Interviewer: The target is the catalytic chain of Synechocystis ferredoxin-thioredoxin reductase: MTSSDTQNNKTLAAMKNFAEQYAKRTDTYFCSDLSVTAVVIEGLARHKEELGSPLCPCRHYEDKEAEVKNTFWNCPCVPMRERKECHCMLFLTPDNDFAGDAQDIPMETLEEVKASMA

The starting antibody Fv is: VH: EVQLVESGGGLVQPGGSLRLSCAASGFLFDIYKMNWVRQAPGKGLEWVGEIRSKKREYTTHYAESVKGRFTISRDDSKNSLYLQMNSLKTEDTAVYYCARESMRGIGKIDDGYTASPWGQGTTVTVSS VL: DIVMTQTPLSLSVTPGQPASISCKSSQSLDRSDGFSYLNWVLQKPGQSPQRLIYEVSNRDSGVPDRFSGSGSGTDFTLKISRVEAEDVGVYYCMQDLSPLTFGQGTKLEIK

In silico complex, binder last:
């Protein structure tokens, strides 16, 4: 494991812990398919590394640096904080058909999804 | 890859019965709502019915034109969707497709979750 | 059920020229999850339908960038900036709330 891989795993673990704590605090759940949860958390970690903030990975941005400074789409985004409206399928209310029953995700699942992403 | 393959079509007389199958692969079948859609010769696309996931207790809904005659079921252990068609009419003649619900919002990261493949369909002909 | 109305129902276009198809829904396709539930589907001659655009404006993989979608609420548009021979077929708008409903289709032909 290189030192770059070690730093990347620390950020990934931090985003995992954030997502788990936030789901529990807000009474929201991860997707029934935890691979969905994993790709989103990996995307947050990647944006955290590249931009310094966990900008929502599920949107197109003309200028990511500007969006980070604007803060609106930094996770948890304004729609999520105000209305529990997560556009990334990360934090799902129980009435969402894809909401599972989990608020935790194994680190191994995140590592498997990250390894499968090119 | 996400794949849906329809089968079981054929020629049947009015009043007859036929059972269609849809084999799914490449995704976690049991969390998705599934639909049947048909296309009569020279006509547009028409929704036939849906079956919800286990989370929604496999609740079904049907187009009025087929209600009481068609039954949708699924077997999540076999990744399979079924359409039982009874009391068939000539107006049921069509190519039948199965379709998976799209998961929203994640396509920018991984479009496999939003994929909406259509198979080749299976042809049902109801004729005297 | 949400009624989807397409105009025009038939379109004949000189190659290289733009094309535009309108789709109107009988009620808003916007939902509180922040998405509009509008898709565009193409059925080429002799083929099964295939989705072109999901969530109003997102092109599926492999769809050329000459295709673009726009709109919100009840009014949606598919545009082809420069029609090519391979674009012939029937275009459907489709909403994927419950139940799924489709527009009548717009047949695109090359003049």
């Amino acid at each position: 494991m290189t030192s770059s891989d070690t730093q990347n795993n620390k950020t990934l673990a931090a985003m995992k812990n954030f997502a788990e704590q936030y789901a529990k605090r807000t009474d929201t759940y991860f997707c029934s398919d935890l691979s969905v949860t994993a790709v989103v958390i990996e995307g947050l970690a990647r944006h955290k590394e590249e931009l310094g903030s966990p900008l929502c990975p599920c949107r197109h941005y003309e200028d990511k640096e500007a969006e980070v400074k604007n803060t609106f789409w930094n996770c948890p985004c304004v729609p999520m904080r105000e209305r529990k409206e997560c556009h990334c399928m990360l934090f799902l209310t129980p009435d969402n058909d894809f909401a599972g029953d989990a608020q935790d995700i194994p680190m191994e699942t995140l590592e498997e999804v990250k390894a499968s992403m090119a | 890859e996400v794949q849906l393959v329809e089968s079981g079509g054929g020629l049947v007389q009015p009043g007859g019965s036929l059972r269609l199958s849809c084999a799914a692969s490449g995704f976690l079948f049991d969390i998705y709502k599934m639909n049947w859609v048909r296309q009569a010769p020279g006509k547009g696309l028409e929704w036939v019915g849906e079956i919800r996931s286990k989370k929604r207790e496999y609740t079904t809904h049907y187009a009025e034109s087929v209600k009481g005659r068609f039954t949708i079921s699924r077997d999540d252990s076999k990744n399979s969707l079924y359409l039982q068609m009874n009391s068939l009419k000539t107006e049921d003649t069509a190519v039948y497709y199965c379709a998976r619900e799209s998961m929203r919002g994640i396509g920018k990261i991984d479009d496999g979750y939003t994929a909406s493949p259509w198979g080749q369909g299976t042809t049902v002909t109801v004729s005297s | 059920d949400i009624v989807m109305t397409q105009t025009p129902l038939s379109l004949s276009v000189t190659p290289g020229q733009p094309a535009s198809i309108s789709c109107k829904s009988s009620q808003s396709l916007d939902r509180s999850d922040g998405f509009s539930y509008l898709n565009w589907v193409l059925q080429k001659p002799g083929q099964s339908p295939q989705r072109l655009i999901y969530e109003v404006s997102n092109r599926d993989s492999g769809v050329p960038d000459r295709f673009s979608g726009s709109g919100s609420g009840t009014d949606f548009t598919l545009k082809i900036s420069r029609v090519e021979a391979e674009d012939v077929g029937v275009y459907y708008c489709m909403q994927d709330l419950s139940p799924l409903t489709f527009g009548q289709g717009t047949k695109l032909e090359i003049k």

Designer: All structures and effects on binding here are a model's predictions, plausible but unmeasured.

Interviewer: Numbering each chain sequentially, with binder residues marked HC (heavy) or LC (light), the first trial makes HC Arg52Ser and HC Glu101Tyr. The arginine forms a salt bridge with target Asp97; the glutamate lies near that same negative charge, against target Phe98. Is this variant a poorer binder than the start?

Designer: No, it is predicted to be equivalent, so the start remains the incumbent. The serine loses the bridge, while the tyrosine meets target Asp97 and Phe98. Relieved repulsion may offset lost attraction.

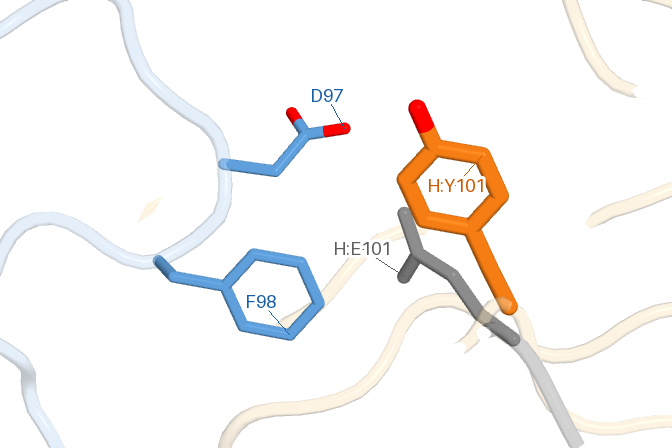
HC Glu101Tyr beside target Asp97 and Phe98, with the old side chain gray, the new orange and the target blue. Each close-up shows one of several predicted models, with close polar atoms joined by dashes; the text follows the consensus of the predictions, so the two can differ.

Interviewer: HC Lys108Gly removes a side chain touching target Cys58 and Arg59; HC Ile109Leu alters one against target Val39, Val40, Pro57 and Cys58. Beneficial, detrimental or neutral?

Designer: Neutral in the model, and neither is kept. Glycine only grazes the target, but leucine covers the same hydrophobic patch, which may matter more.

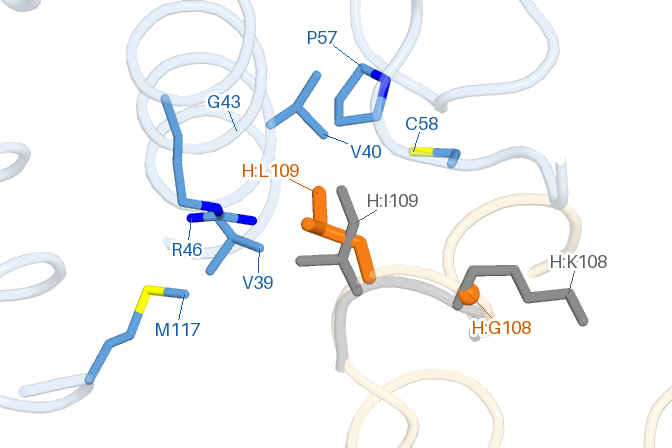
HC Ile109Leu and Lys108Gly near target Val39, Val40, Pro57 and Cys58.

Interviewer: HC Ile109Met changes the residue on that patch, alongside HC Gly105Asn, where glycine skims target Cys58, His87 and Cys88. Stronger than the incumbent, or weaker?

Designer: Weaker, as predicted. Methionine keeps the patch and asparagine adds little, while LC Asp33 loses a backbone hydrogen bond to target His87. The loops may settle less comfortably.

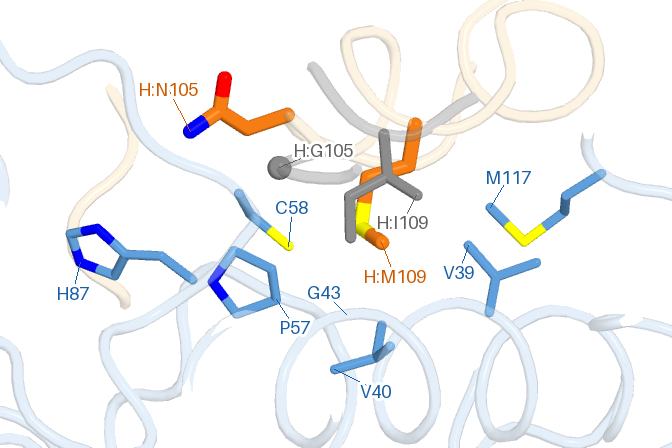
HC Ile109Met and Gly105Asn near target Val39, Val40, Cys58 and His87.

Interviewer: HC Gly105Tyr replaces the same glycine, and HC Glu101Asp shortens the acid against target Phe98. A poorer binder?

Designer: Yes, predicted poorer. Tyrosine reaches target Met89, but HC Met103 loses target Met89 and Val36, and aspartate scarcely reaches target Phe98. The ring may displace useful packing.

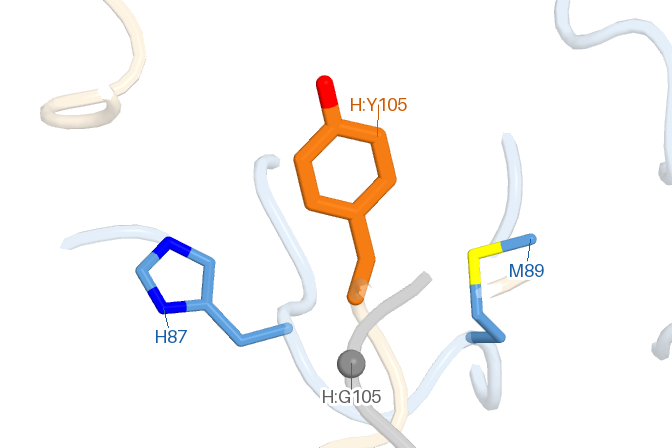
HC Gly105Tyr beside target His87 and Met89.

Interviewer: How would you label HC Leu28Lys, where leucine touches target Asp33, together with HC Ile109Leu on the hydrophobic patch?

Designer: Beneficial in the prediction; both enter the incumbent. The contact partners stay the same. Lysine plausibly complements the negative target Asp33, though no salt bridge appears and neither change is isolated.

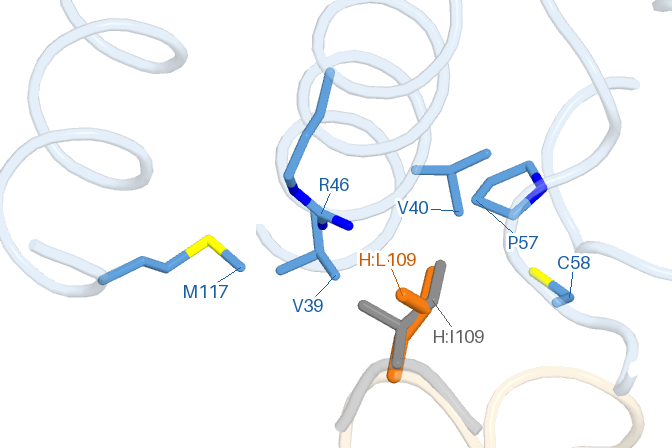
HC Ile109Leu among target Val39, Val40, Pro57 and Cys58.

Interviewer: Take HC Arg56Lys and HC Tyr113Phe. The arginine bridges to target Asp97 and hydrogen-bonds to the target's Asp95 backbone; the tyrosine hydrogen-bonds to target Ser35 and touches target Val36. Stronger or weaker?

Designer: Slightly weaker in the model. Both replacements stay in contact, but the salt bridge and the serine hydrogen bond disappear, possibly explaining the small cost.

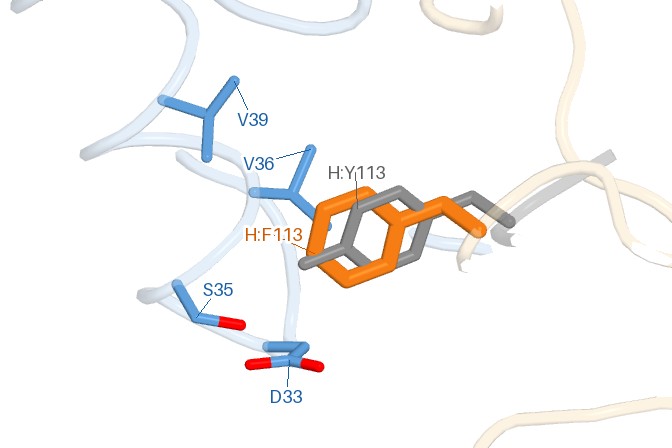
HC Tyr113Phe beside target Ser35 and Val36.

Interviewer: HC Arg56Lys now accompanies HC Arg104Pro, whose arginine only brushes target Met89. Is binding poorer?

Designer: Yes, predicted slightly poorer. Lysine keeps both polar interactions here, and proline rests against target Met89 and Phe98, so the contacts don't explain the decline.

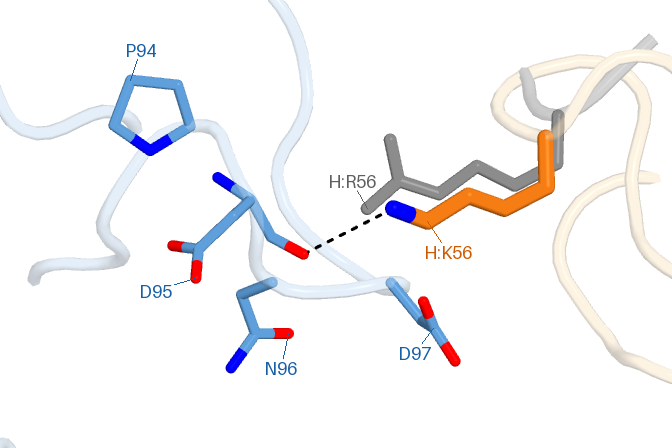
HC Arg56Lys beside target Pro94, Asp95, Asn96 and Asp97.

Interviewer: HC Lys108Tyr replaces a lysine along target Cys58, Arg59 and His60, and LC Phe35Asn removes a ring from target His87. Beneficial, detrimental or neutral?

Designer: Computed as neutral, so the incumbent stays. Tyrosine keeps the lysine's partners, while asparagine makes no lasting contact. Extra packing elsewhere may compensate.

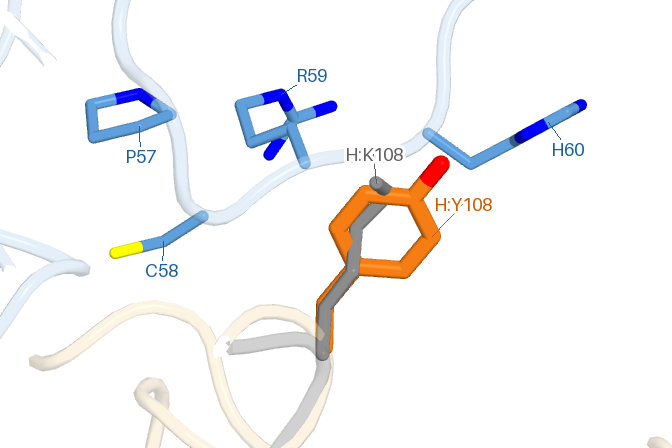
HC Lys108Tyr along target Pro57, Cys58, Arg59 and His60.

Interviewer: HC Arg104Pro, at the edge of target Met89, returns with LC Arg31Lys, whose arginine has no stable target contact. Stronger or weaker?

Designer: Predicted stronger, and both carry forward. Proline settles against target Met89 and may stiffen the loop, while lysine makes no lasting contact. Since the earlier proline pairing fares slightly worse, the accompanying change seems to matter.

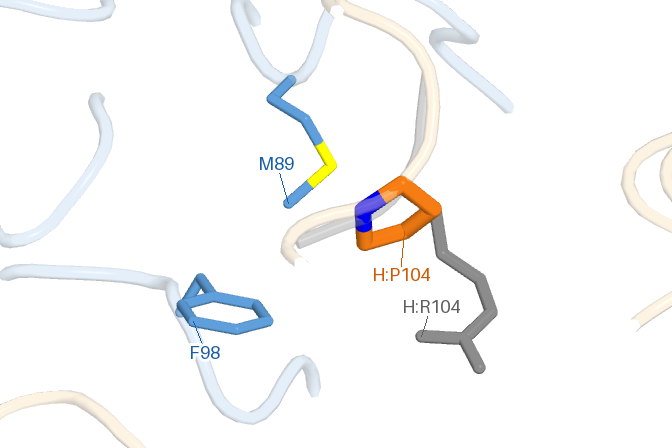
HC Arg104Pro beside target Met89 and Phe98.

Interviewer: On this incumbent, HC Arg56Lys and HC Tyr113Phe again replace the arginine at target Asp95 and Asp97 and the tyrosine at target Ser35 and Val36. A poorer binder?

Designer: No, modelled as equivalent, and not kept. Both positions lose hydrogen bonds, but the salt bridge and ring packing survive, which may suffice.

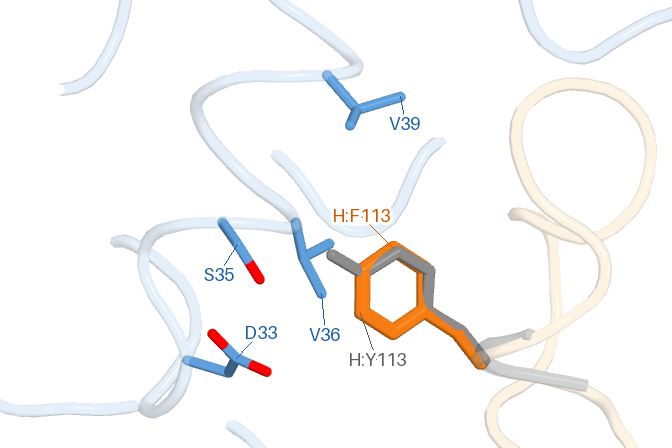
HC Tyr113Phe near target Asp33, Ser35, Val36 and Val39.

Interviewer: HC Arg52Lys alters a bridge partner of target Asp97, and HC Glu101Ile replaces the acid against target Phe98. Which label fits?

Designer: Detrimental, with a large predicted loss. Lysine loses the bridge, isoleucine hardly meets target Phe98, and HC Lys55 and Arg56 lose packing against target Asp97. Unlike the first trial, there is no new ring that might compensate.

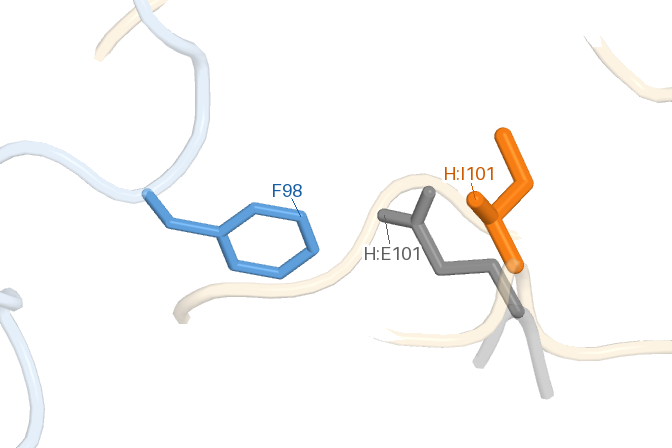
HC Glu101Ile beside target Phe98.

Interviewer: HC Ser53Thr changes a residue without a steady target partner, and HC Leu109Ile restores isoleucine on the hydrophobic patch. Stronger or weaker?

Designer: Neither; predicted binding is equivalent and the incumbent stands. Threonine gains no contact, and isoleucine covers the same patch, suggesting either isomer fits.

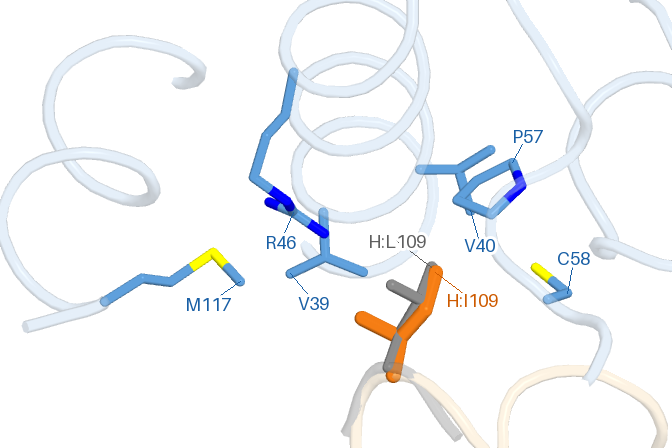
HC Leu109Ile among target Val39, Val40, Pro57 and Cys58.

Interviewer: The same HC Leu109Ile comes with HC Lys33Arg, at another position lacking stable target contact. Is this poorer?

Designer: No, equivalent in the model, and neither is retained. Arginine finds no partner and the patch stays covered, so the interface probably changes little.

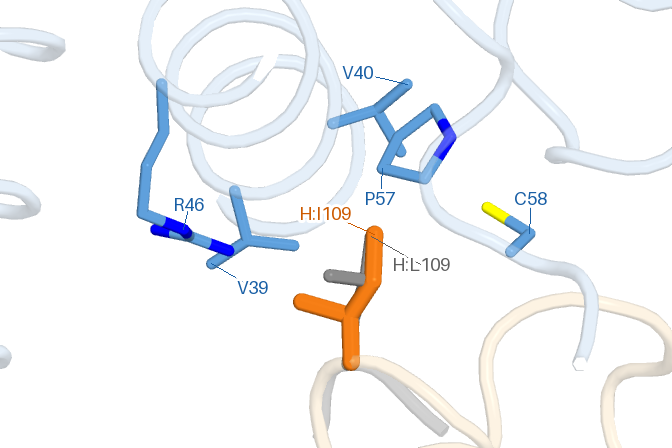
HC Leu109Ile near target Val39, Val40, Arg46, Pro57 and Cys58.

Interviewer: HC Pro104Tyr replaces the proline on target Met89, and HC Lys108Gly removes the side chain along target Cys58, Arg59 and His60. Beneficial, detrimental or neutral?

Designer: Strongly detrimental, by prediction. Both replacements make only glancing contact, and HC Met103 loses target Cys31. The glycine is tolerated in an earlier pairing, so suspicion falls on the proline's replacement, without proof.

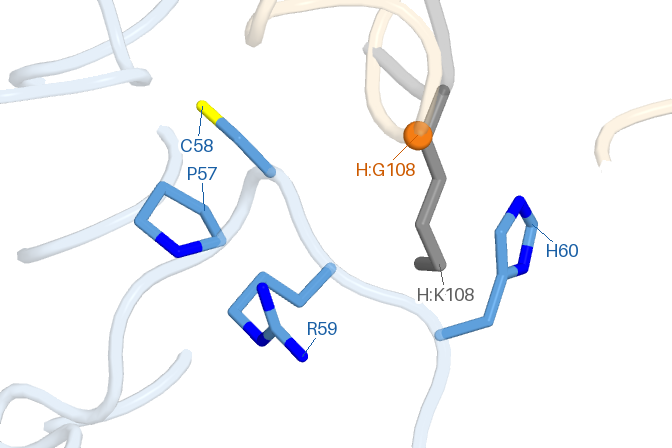
HC Lys108Gly beside target Pro57, Cys58, Arg59 and His60.

Interviewer: Consider HC Ile106Tyr, where isoleucine touches target Val36, with HC Asp110Ile, where aspartate grazes target Val39. Stronger or weaker?

Designer: Probably weaker, though the prediction is uncertain. Both new side chains reach target Val39, but HC Tyr113 loses its hydrogen bond to target Ser35 and its contact with target Val36. Added bulk may crowd this helix.

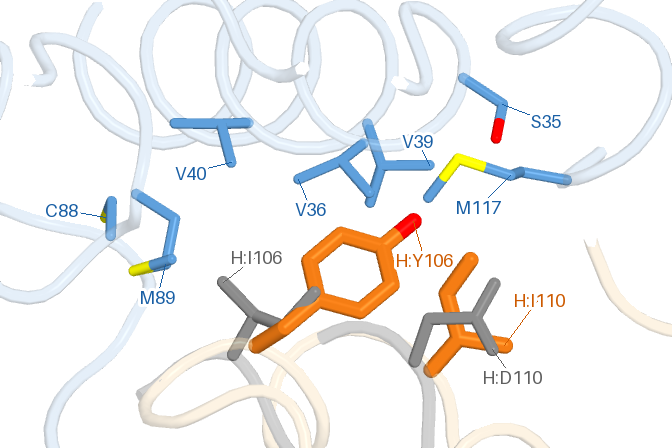
HC Ile106Tyr and Asp110Ile near target Ser35, Val36 and Val39.

Interviewer: HC Tyr113Phe removes the hydroxyl bonded to target Ser35, and LC Ser36Thr changes a residue without lasting target contact. A poorer binder?

Designer: No, predicted slightly better, and both are kept. Phenylalanine still lies against target Ser35 and Val36, suggesting the hydroxyl is dispensable. Threonine gains no partner, and the contacts leave the improvement unexplained.

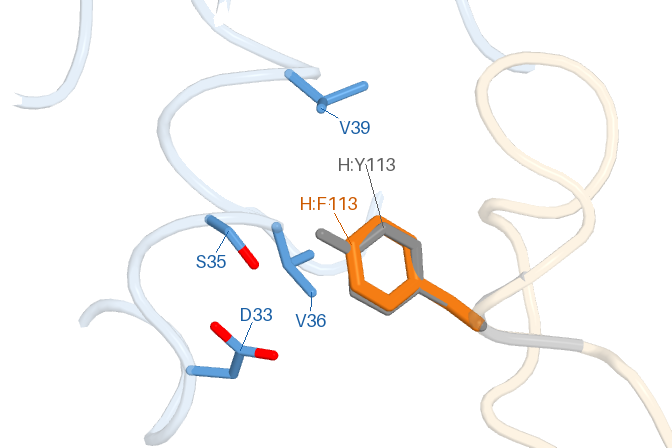
HC Tyr113Phe with target Ser35, Val36 and Val39.

Interviewer: Which design ranks best overall?

Designer: This incumbent, predicted to bind far better than the start. It carries HC Leu28Lys, Arg104Pro, Ile109Leu and Tyr113Phe, plus LC Arg31Lys and Ser36Thr: VH: EVQLVESGGGLVQPGGSLRLSCAASGFKFDIYKMNWVRQAPGKGLEWVGEIRSKKREYTTHYAESVKGRFTISRDDSKNSLYLQMNSLKTEDTAVYYCARESMPGIGKLDDGFTASPWGQGTTVTVSS VL: DIVMTQTPLSLSVTPGQPASISCKSSQSLDKSDGFTYLNWVLQKPGQSPQRLIYEVSNRDSGVPDRFSGSGSGTDFTLKISRVEAEDVGVYYCMQDLSPLTFGQGTKLEIK

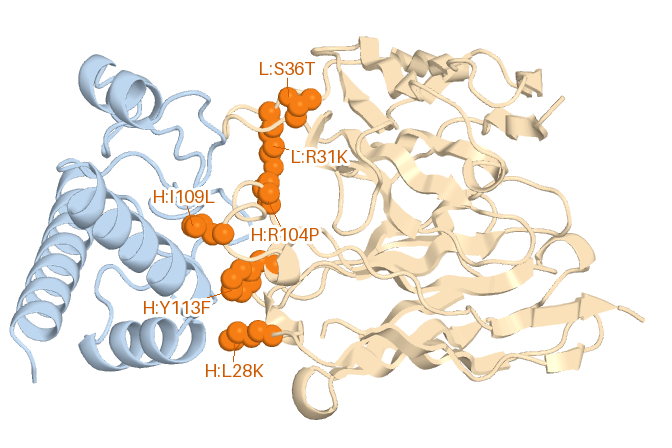
The final complex, with the target pale blue, the binder pale orange and side chains differing from the start as orange spheres.

Interviewer: What does this target want from a binder?

Designer: The predictions favor positive side chains facing its acids: HC Arg52, Lys55 and Arg56 at the loop around target Asp97, and perhaps HC Lys28 by target Asp33.

They also favor closely fitted hydrophobic packing: HC Met103 and Pro104 against target Met89 and Phe98, leucine or isoleucine at HC 109 on the target's Val39, Val40, Pro57 and Cys58 patch, and HC Ile106 with an aromatic ring at HC 113 against target Val36. HC 108 appears more permissive.

With the caution that every change comes paired, they disfavor enlarging HC Gly105, putting tyrosine at HC 104 or probably HC 106, and giving up the HC 52 salt bridge together with HC 101's packing against target Phe98.